Interviewer: The design is a nanobody against an MmcQ/YjbR family DNA-binding protein from Actinomycetes.

The target sequence is: MKSGKKLQKAARKEAEKLPGVQVAHPFGPDYETYQVAGKIFLLLARVPRESAGQGIDENLRGKRALILKSDPLDAETLRGKYPEIGPGYHMNKKHWLTVVNGESIKKKLVQELVVDSYRLVVETLPKAEQPGKHS

The starting nanobody is: DVQLVESGGGLVQPGGSLRLSCAASGDNVSIRNSGWYRQAPGKQRELVATINKGDETNYADSVKGRFTISRDNAKNTVYLQMNSLRPEDTAVYYCNALLEINGEDLEQYWGQGTLVTVSS

In silico complex, binder last:
Amino acid sequence: MKSGKKLQKAARKEAEKLPGVQVAHPFGPDYETYQVAGKIFLLLARVPRESAGQGIDENLRGKRALILKSDPLDAETLRGKYPEIGPGYHMNKKHWLTVVNGESIKKKLVQELVVDSYRLVVETLPKAEQPGKHS
Amino acid sequence: DVQLVESGGGLVQPGGSLRLSCAASGDNVSIRNSGWYRQAPGKQRELVATINKGDETNYADSVKGRFTISRDNAKNTVYLQMNSLRPEDTAVYYCNALLEINGEDLEQYWGQGTLVTVSS
Repeated sequence: MKSGKKLQKAARKEAEKLPGVQVAHPFGPDYETYQVAGKIFLLLARVPRESAGQGIDENLRGKRALILKSDPLDAETLRGKYPEIGPGYHMNKKHWLTVVNGESIKKKLVQELVVDSYRLVVETLPKAEQPGKHS
Repeated sequence: DVQLVESGGGLVQPGGSLRLSCAASGDNVSIRNSGWYRQAPGKQRELVATINKGDETNYADSVKGRFTISRDNAKNTVYLQMNSLRPEDTAVYYCNALLEINGEDLEQYWGQGTLVTVSS
């Protein structure tokens, strides 16, 4: 349904709502990092086309993508359910997902994945550094 | 401890060559994306070259055709080969990288810089 640009726009909009988020473009305008307290929870980038990755699914190569942190068990389930979801284009990286656009990928799923990634990263921070405490 | 260390800077004549290295060190770290920046005295830091995991490269117009970025994954090292150096290439050169730590965290790191001086 959505283009890769629309996929990334949905993720960006959700990430910008989250407390304490900082954005950078360390490698040019098409490479966006979303960070909380110096740790990245969302990357907007393209999947490499060639040579570096024998483990990159061919259907993901060259596409605009979200790279997100996920719980390892949830990540395994998501990769099994969605052909648009692969490992974080490193074969031995079970904590990160690559998400590209496709008919199975709805805006609500993108929003949930962004929030879940953010939450996982925030949980690694000392409590004094955690933004927006809600309890 | 996780760090990026640049090396290979020095004094060179115009038209000469230098090869800069940027090594990532620390337990269970790998370079994901990296680039070289430079900062001349009194100027803002500028992006010089980038390389991603797929070996796709990009260069500033001012260095295109003269500089080549490359990487060696086994050594966790990124290189900048600088040929046909000009006095205007004089700057402190900084490595910047996204490092994946323990297969879990992604963090951005800067090296401390290495000075390149191009002068007769």

How does it sit on the target?

Designer: Structures and outcomes here are computed, not measured, with each effect resting on a structure prediction model's interface score. Numbering runs sequentially along each chain and follows no antibody scheme.

In CDR3, the binder's L98 rests against target F27, Y31 and I40. Binder L106 pairs its backbone with that of target I40 and lies against target I40, L43 and W96. Nearby, binder E104 and D105 form salt bridges to target K69, and D105 also reaches target K39. Outside CDR3, binder N33, L47 and T50 gather around target F27, while binder R32 and K53 meet target Y89 and H90, respectively.

Interviewer: What does L98P do in CDR3?

Designer: It comes out far behind in the prediction. Leucine touches target F27, Y31 and I40, but the proline variant cannot be placed reliably, so there are no new contacts to compare. Proline is shorter and lacks a backbone NH, and it may distort the base of the loop.

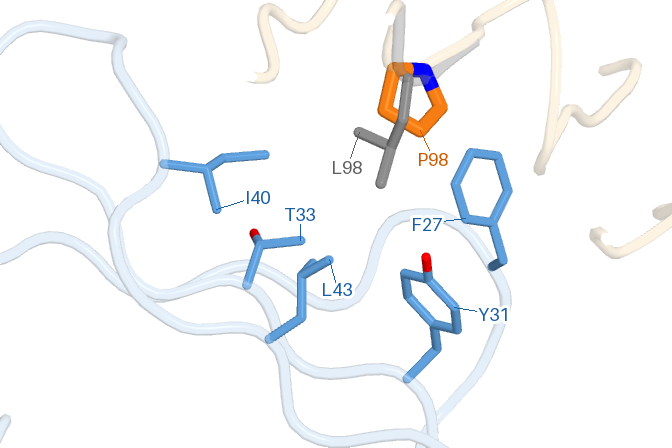
L98P is overlaid on the parent's pose, with the old side chain gray, the new one orange, and target residues including F27, Y31 and I40 blue. Throughout, dashed lines are the polar contacts of just the one model drawn; the discussion ignores those that don't recur across predictions.

Interviewer: What about K53P, in CDR2?

Designer: That variant is predicted to bind more tightly and becomes the parent sequence. Lysine lies against target H90, whereas proline meets both H90 and Y89, and binder E56 gains a hydrogen bond to the target's R49 backbone. A compact, rigid ring may suit these aromatic side chains better than a flexible, charged chain.

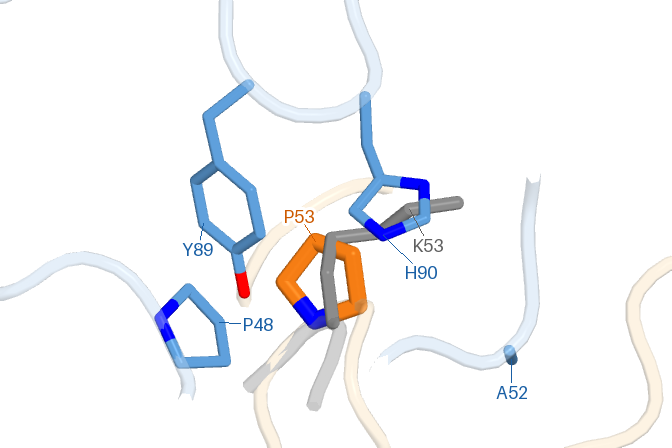
K53P is shown with target P48, Y89 and H90.

Interviewer: How does L98I/G103N fare?

Designer: It is superior by the score, and both mutations carry forward. In the parent's model, L98 touches target F27, Y31, T33, I40 and L43, and isoleucine keeps F27, Y31 and I40. Binder position 103 bonds to target N92 through its backbone with either residue.

Elsewhere, binder N52 picks up target H90, binder E100 meets target N92, and binder Q108 bonds to target T33, although binder P53 leaves target Y89. The gain may come from this resettling, and neither mutation can be credited alone.

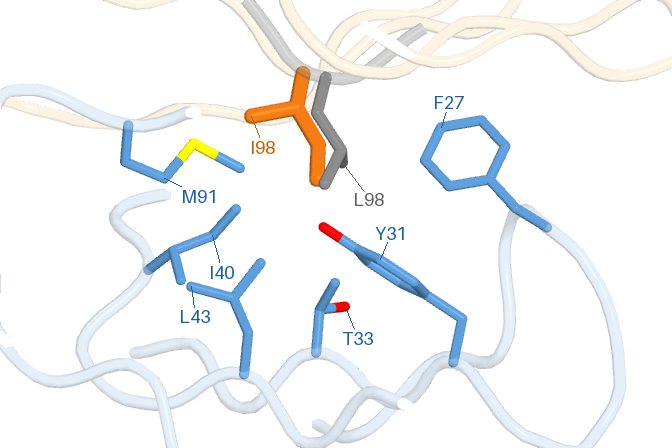
L98I is shown among target F27, Y31, I40 and M91.

Interviewer: And Q108L, further along CDR3?

Designer: This is expected to be a stronger binder, so it is the new parent sequence. Glutamine rests on target P26 and hydrogen-bonds to target T33 and Q35. Leucine gives up those bonds but stays on P26, while binder N96 gains a bond to the P26 backbone and binder E56 engages target S51. Leucine's particular shape may fit beside the proline ring well enough to outweigh the lost bonds.

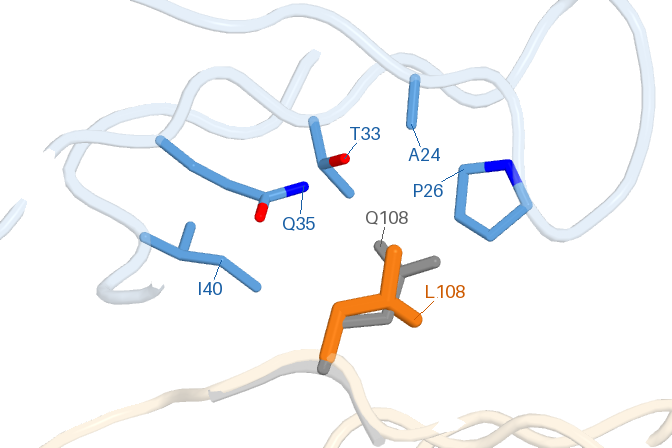
Q108L appears beside target P26, T33 and Q35.

Interviewer: What happens with L108N at the same position?

Designer: It is predicted to bind more weakly. Where leucine sits on target P26, asparagine only grazes P26, Q35, G38 and I40. The bonds from binder Y37 to the target's H25 backbone and from binder N96 to its P26 backbone also go. A small polar amide probably fills this space poorly.

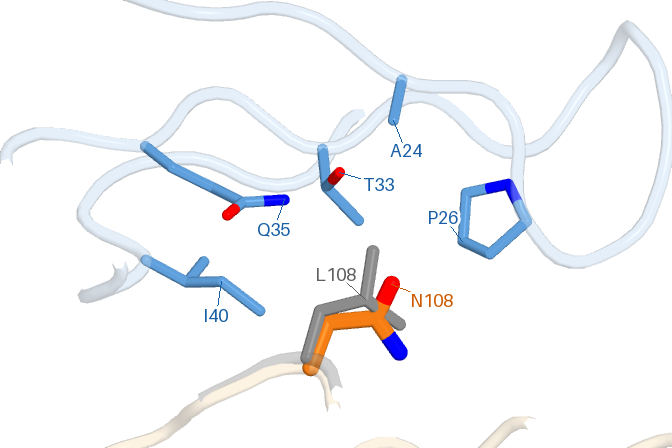
L108N is drawn with target P26, Q35 and I40.

Interviewer: And the pair R32D/L108Y?

Designer: That variant comes out behind in the prediction. In CDR1, arginine bonds to the target's H90 backbone and lies against M91, while aspartate bonds to and touches H90 without reaching M91. Tyrosine keeps target P26 and adds A24, but binder E56 loses target S51. The charge reversal, the larger ring or both could be responsible.

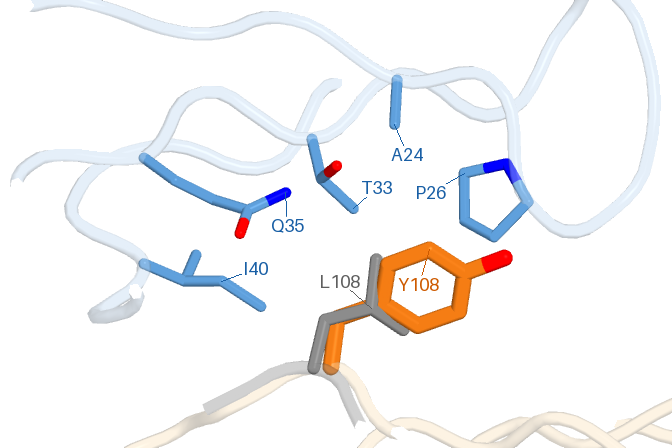
L108Y is shown near target A24 and P26.

Interviewer: What does P53N/E56I do to CDR2?

Designer: Together they are predicted to be harmful. Asparagine stays against target H90, as proline does, and adds a bond to its backbone. Isoleucine touches target E50, giving up glutamate's contact with target P48 and its hydrogen bonds to S51. Losing that polar anchor or proline's rigidity might explain the result, but the two are not separated.

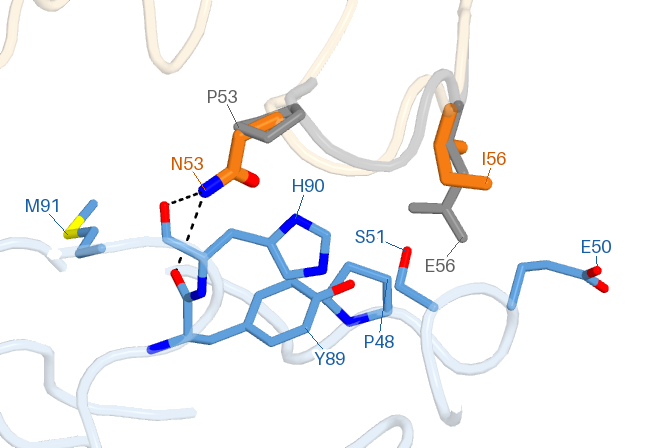
P53N/E56I appears with target P48, E50, S51 and H90.

Interviewer: How about S34F/I98T?

Designer: It is far inferior by the score. Binder position 34 only brushes target F27, whether serine or phenylalanine. Threonine at 98 hydrogen-bonds to target Y31 but loses isoleucine's packing against F27, Y31, I40 and M91. I suspect a hydroxyl is a poor exchange in such a nonpolar patch, though the added bulk at 34 may contribute.

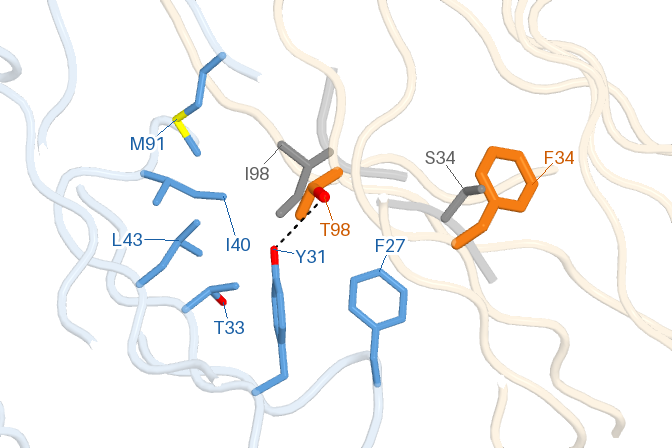
S34F/I98T is drawn with target F27, Y31, I40 and M91.

Interviewer: What is the effect of R32K?

Designer: It is predicted to be harmless, with no clear gain, so the parent sequence keeps arginine. Lysine preserves the bond to the target's H90 backbone and the contact with M91, and it also leans on H90. Either long, positive side chain seems to serve. Binder E56 moves from target S51 to R49, which suggests that the S51 contact is replaceable.

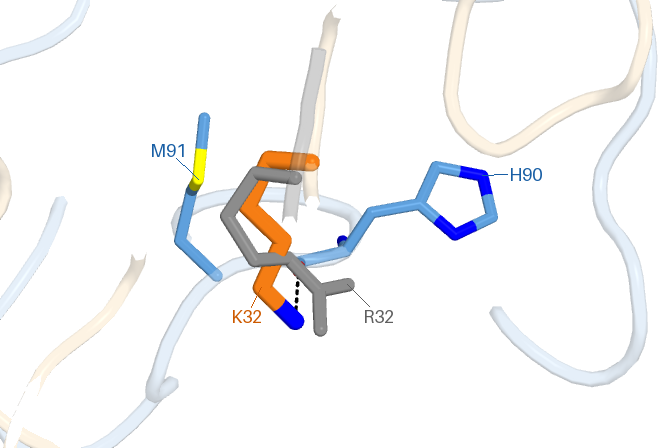
R32K is shown beside target H90 and M91.

Interviewer: And G54S/L108D?

Designer: That is expected to be a much weaker binder. In CDR2, glycine hardly reaches target H90, while serine touches target P48 and bonds to Y89. Aspartate, however, only skims target P26, binder N96 loses its bond there, and the whole nanobody shifts. A short, charged group may be unwelcome in leucine's place, although serine's share is unknown.

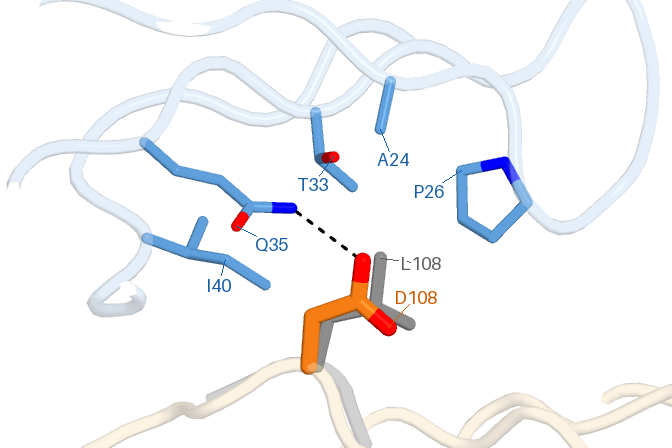
L108D appears with target P26, T33 and Q35.

Interviewer: What about L106V, in CDR3?

Designer: The variant is inferior by the score. Valine keeps leucine's backbone pairing with target I40 and its contacts with I40, M91 and W96. Yet binder R32 and I98 both lose target M91. The shorter side chain, branched closer to the backbone, may fill this hydrophobic site less well.

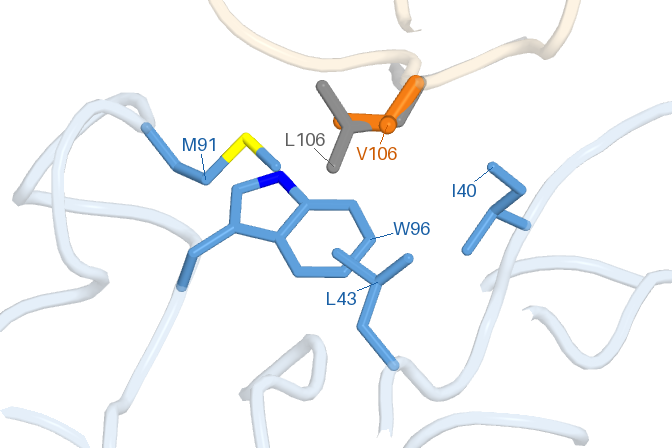
L106V is shown among target I40, M91 and W96.

Interviewer: How does L108M compare?

Designer: It is predicted to bind much more weakly. Methionine rests on target P26 as leucine does, while binder R32, N52 and E56 lose their packing against target M91, H90 and S51, respectively. The local contacts do not explain so large a drop, but being nonpolar is apparently not enough here.

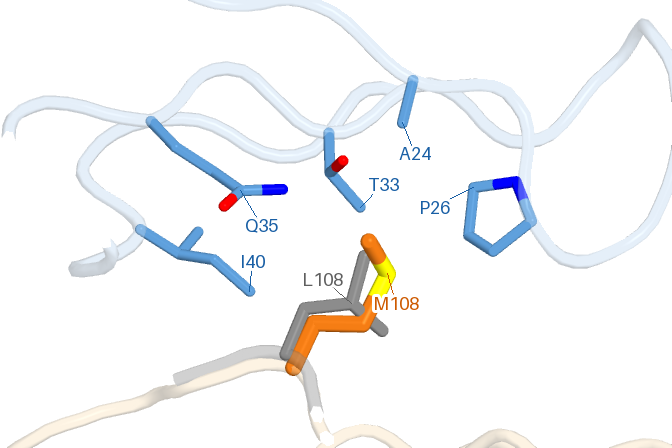
L108M is drawn near target A24, P26 and I40.

Interviewer: And L108W?

Designer: Tryptophan comes out behind leucine in the prediction. Like tyrosine, it covers target A24 as well as P26, and again binder N52 leaves target H90 and binder E56 leaves target S51. A large ring may gain local contact at a cost to the fit elsewhere.

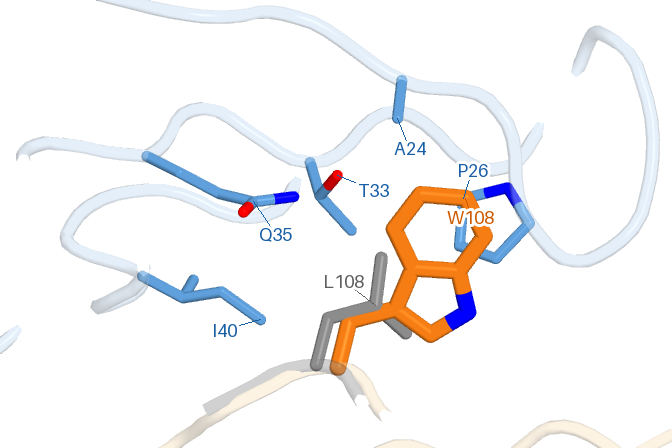
L108W appears beside target A24 and P26.

Interviewer: What does E100T do in CDR3?

Designer: It is about level by the score, and glutamate stays. Glutamate touches target N92 and bonds to its backbone, whereas threonine bonds to the target's H90 backbone. Binder R32 gives up its own bond there and turns to target Y31 and Y89. This part of the interface seems to allow alternative hydrogen-bond arrangements.

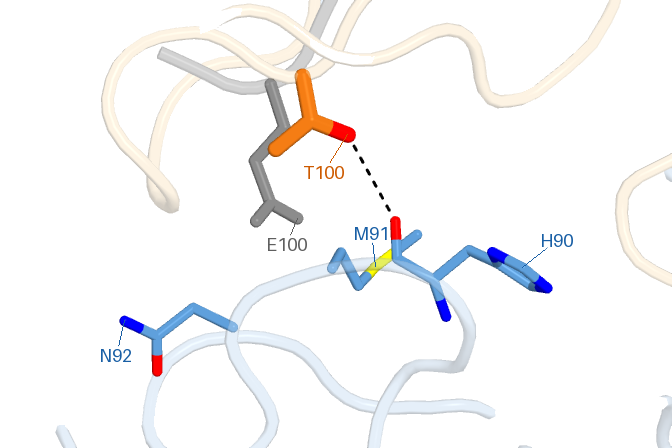
E100T is shown with target H90, M91 and N92.

Interviewer: And N103Q, nearby?

Designer: The prediction is essentially unchanged, so the parent sequence keeps asparagine. Both residues bond to target N92 through their own backbone, which probably explains why side-chain length matters little. Binder N33 loses its bond to target Y31 without evident cost.

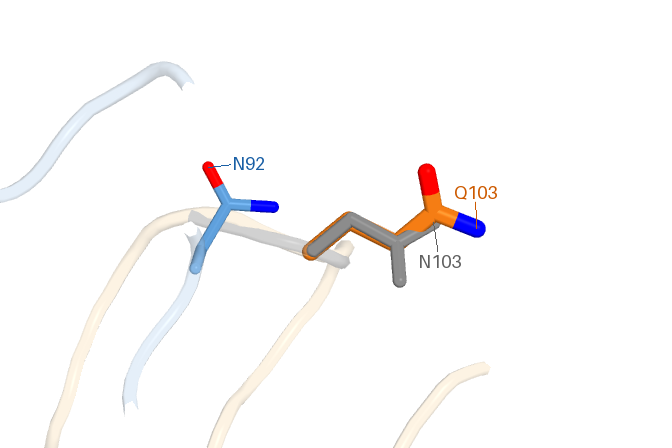
N103Q is drawn next to target N92.

Interviewer: How does I98V/L106F turn out?

Designer: It is expected to be a weaker binder. Valine keeps target F27 and I40 but loses isoleucine's reach to Y31 and M91. Phenylalanine retains leucine's backbone pairing and its contacts with target I40, M91 and W96, and it adds N92. Too little bulk at 98 or too much at 106 could account for the loss.

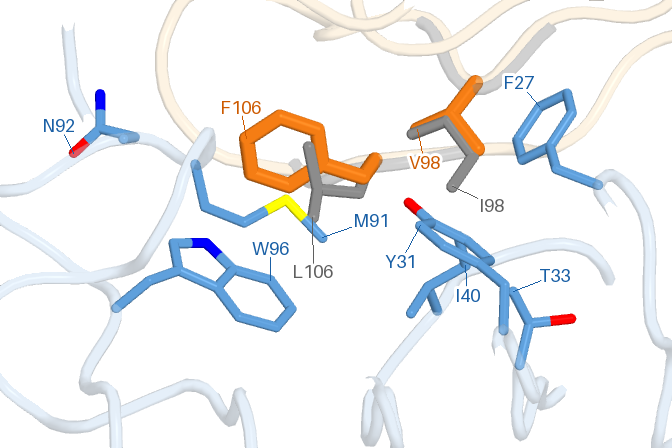
I98V/L106F appears among target F27, Y31, I40, M91 and W96.

Interviewer: What about L106Q?

Designer: That mutation is predicted to be very harmful. Glutamine keeps the backbone pairing with target I40 and still touches I40, M91 and W96, though binder R32 loses target M91 and binder E56 loses a bond to target S51. With the same neighbours, the likely cost is chemical: a polar amide sheds water to lie against nonpolar groups that offer little in return.

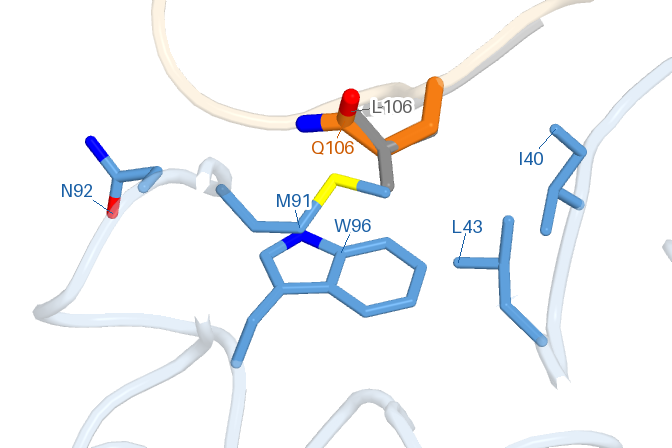
L106Q is shown with target I40, L43, M91 and W96.

Interviewer: Which design is best overall?

Designer: It is K53P/L98I/G103N/Q108L, which comes out far ahead of the starting design in the prediction and has a confidently modelled interface.

Its sequence is: DVQLVESGGGLVQPGGSLRLSCAASGDNVSIRNSGWYRQAPGKQRELVATINPGDETNYADSVKGRFTISRDNAKNTVYLQMNSLRPEDTAVYYCNAILEINNEDLELYWGQGTLVTVSS

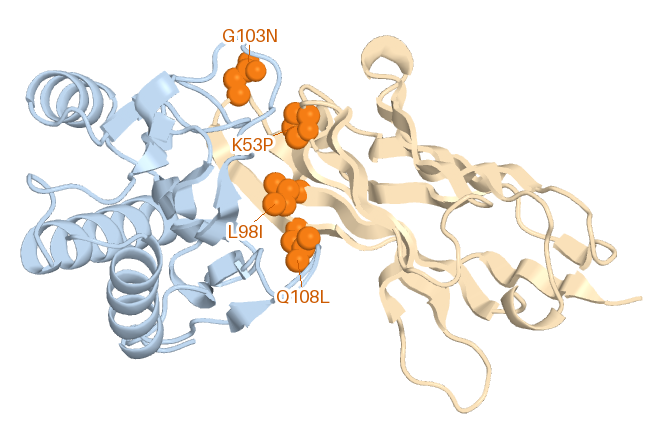
The whole complex is shown with the target pale blue, the binder pale orange, and the K53P/L98I/G103N/Q108L side chains as orange spheres.

Interviewer: So what does this target want from a binder?

Designer: The predictions favor well-fitted aliphatic side chains in CDR3. Binder I98 covers target F27, Y31, I40 and M91, binder L106 lies against target I40, M91 and W96, and binder L108 rests on target P26. Shape appears to matter as well as hydrophobicity, since valine at 106 and methionine or tryptophan at 108 all fall behind leucine. In CDR2, the predictions favor proline over lysine at 53, against target H90.

The best model also keeps binder N33, L47 and T50 around target F27, and the binder's acidic E104 and D105 facing the target's lysines, though no variant tests these. There is some freedom in the binder for arginine or lysine at 32, glutamate or threonine at 100, and asparagine or glutamine at 103.

The predictions argue against proline at 98, glutamine at 106 and either amide at 108. Threonine or valine at 98, phenylalanine at 106, and aspartate or tyrosine at 108 also look unfavorable, but that evidence comes only from paired mutations.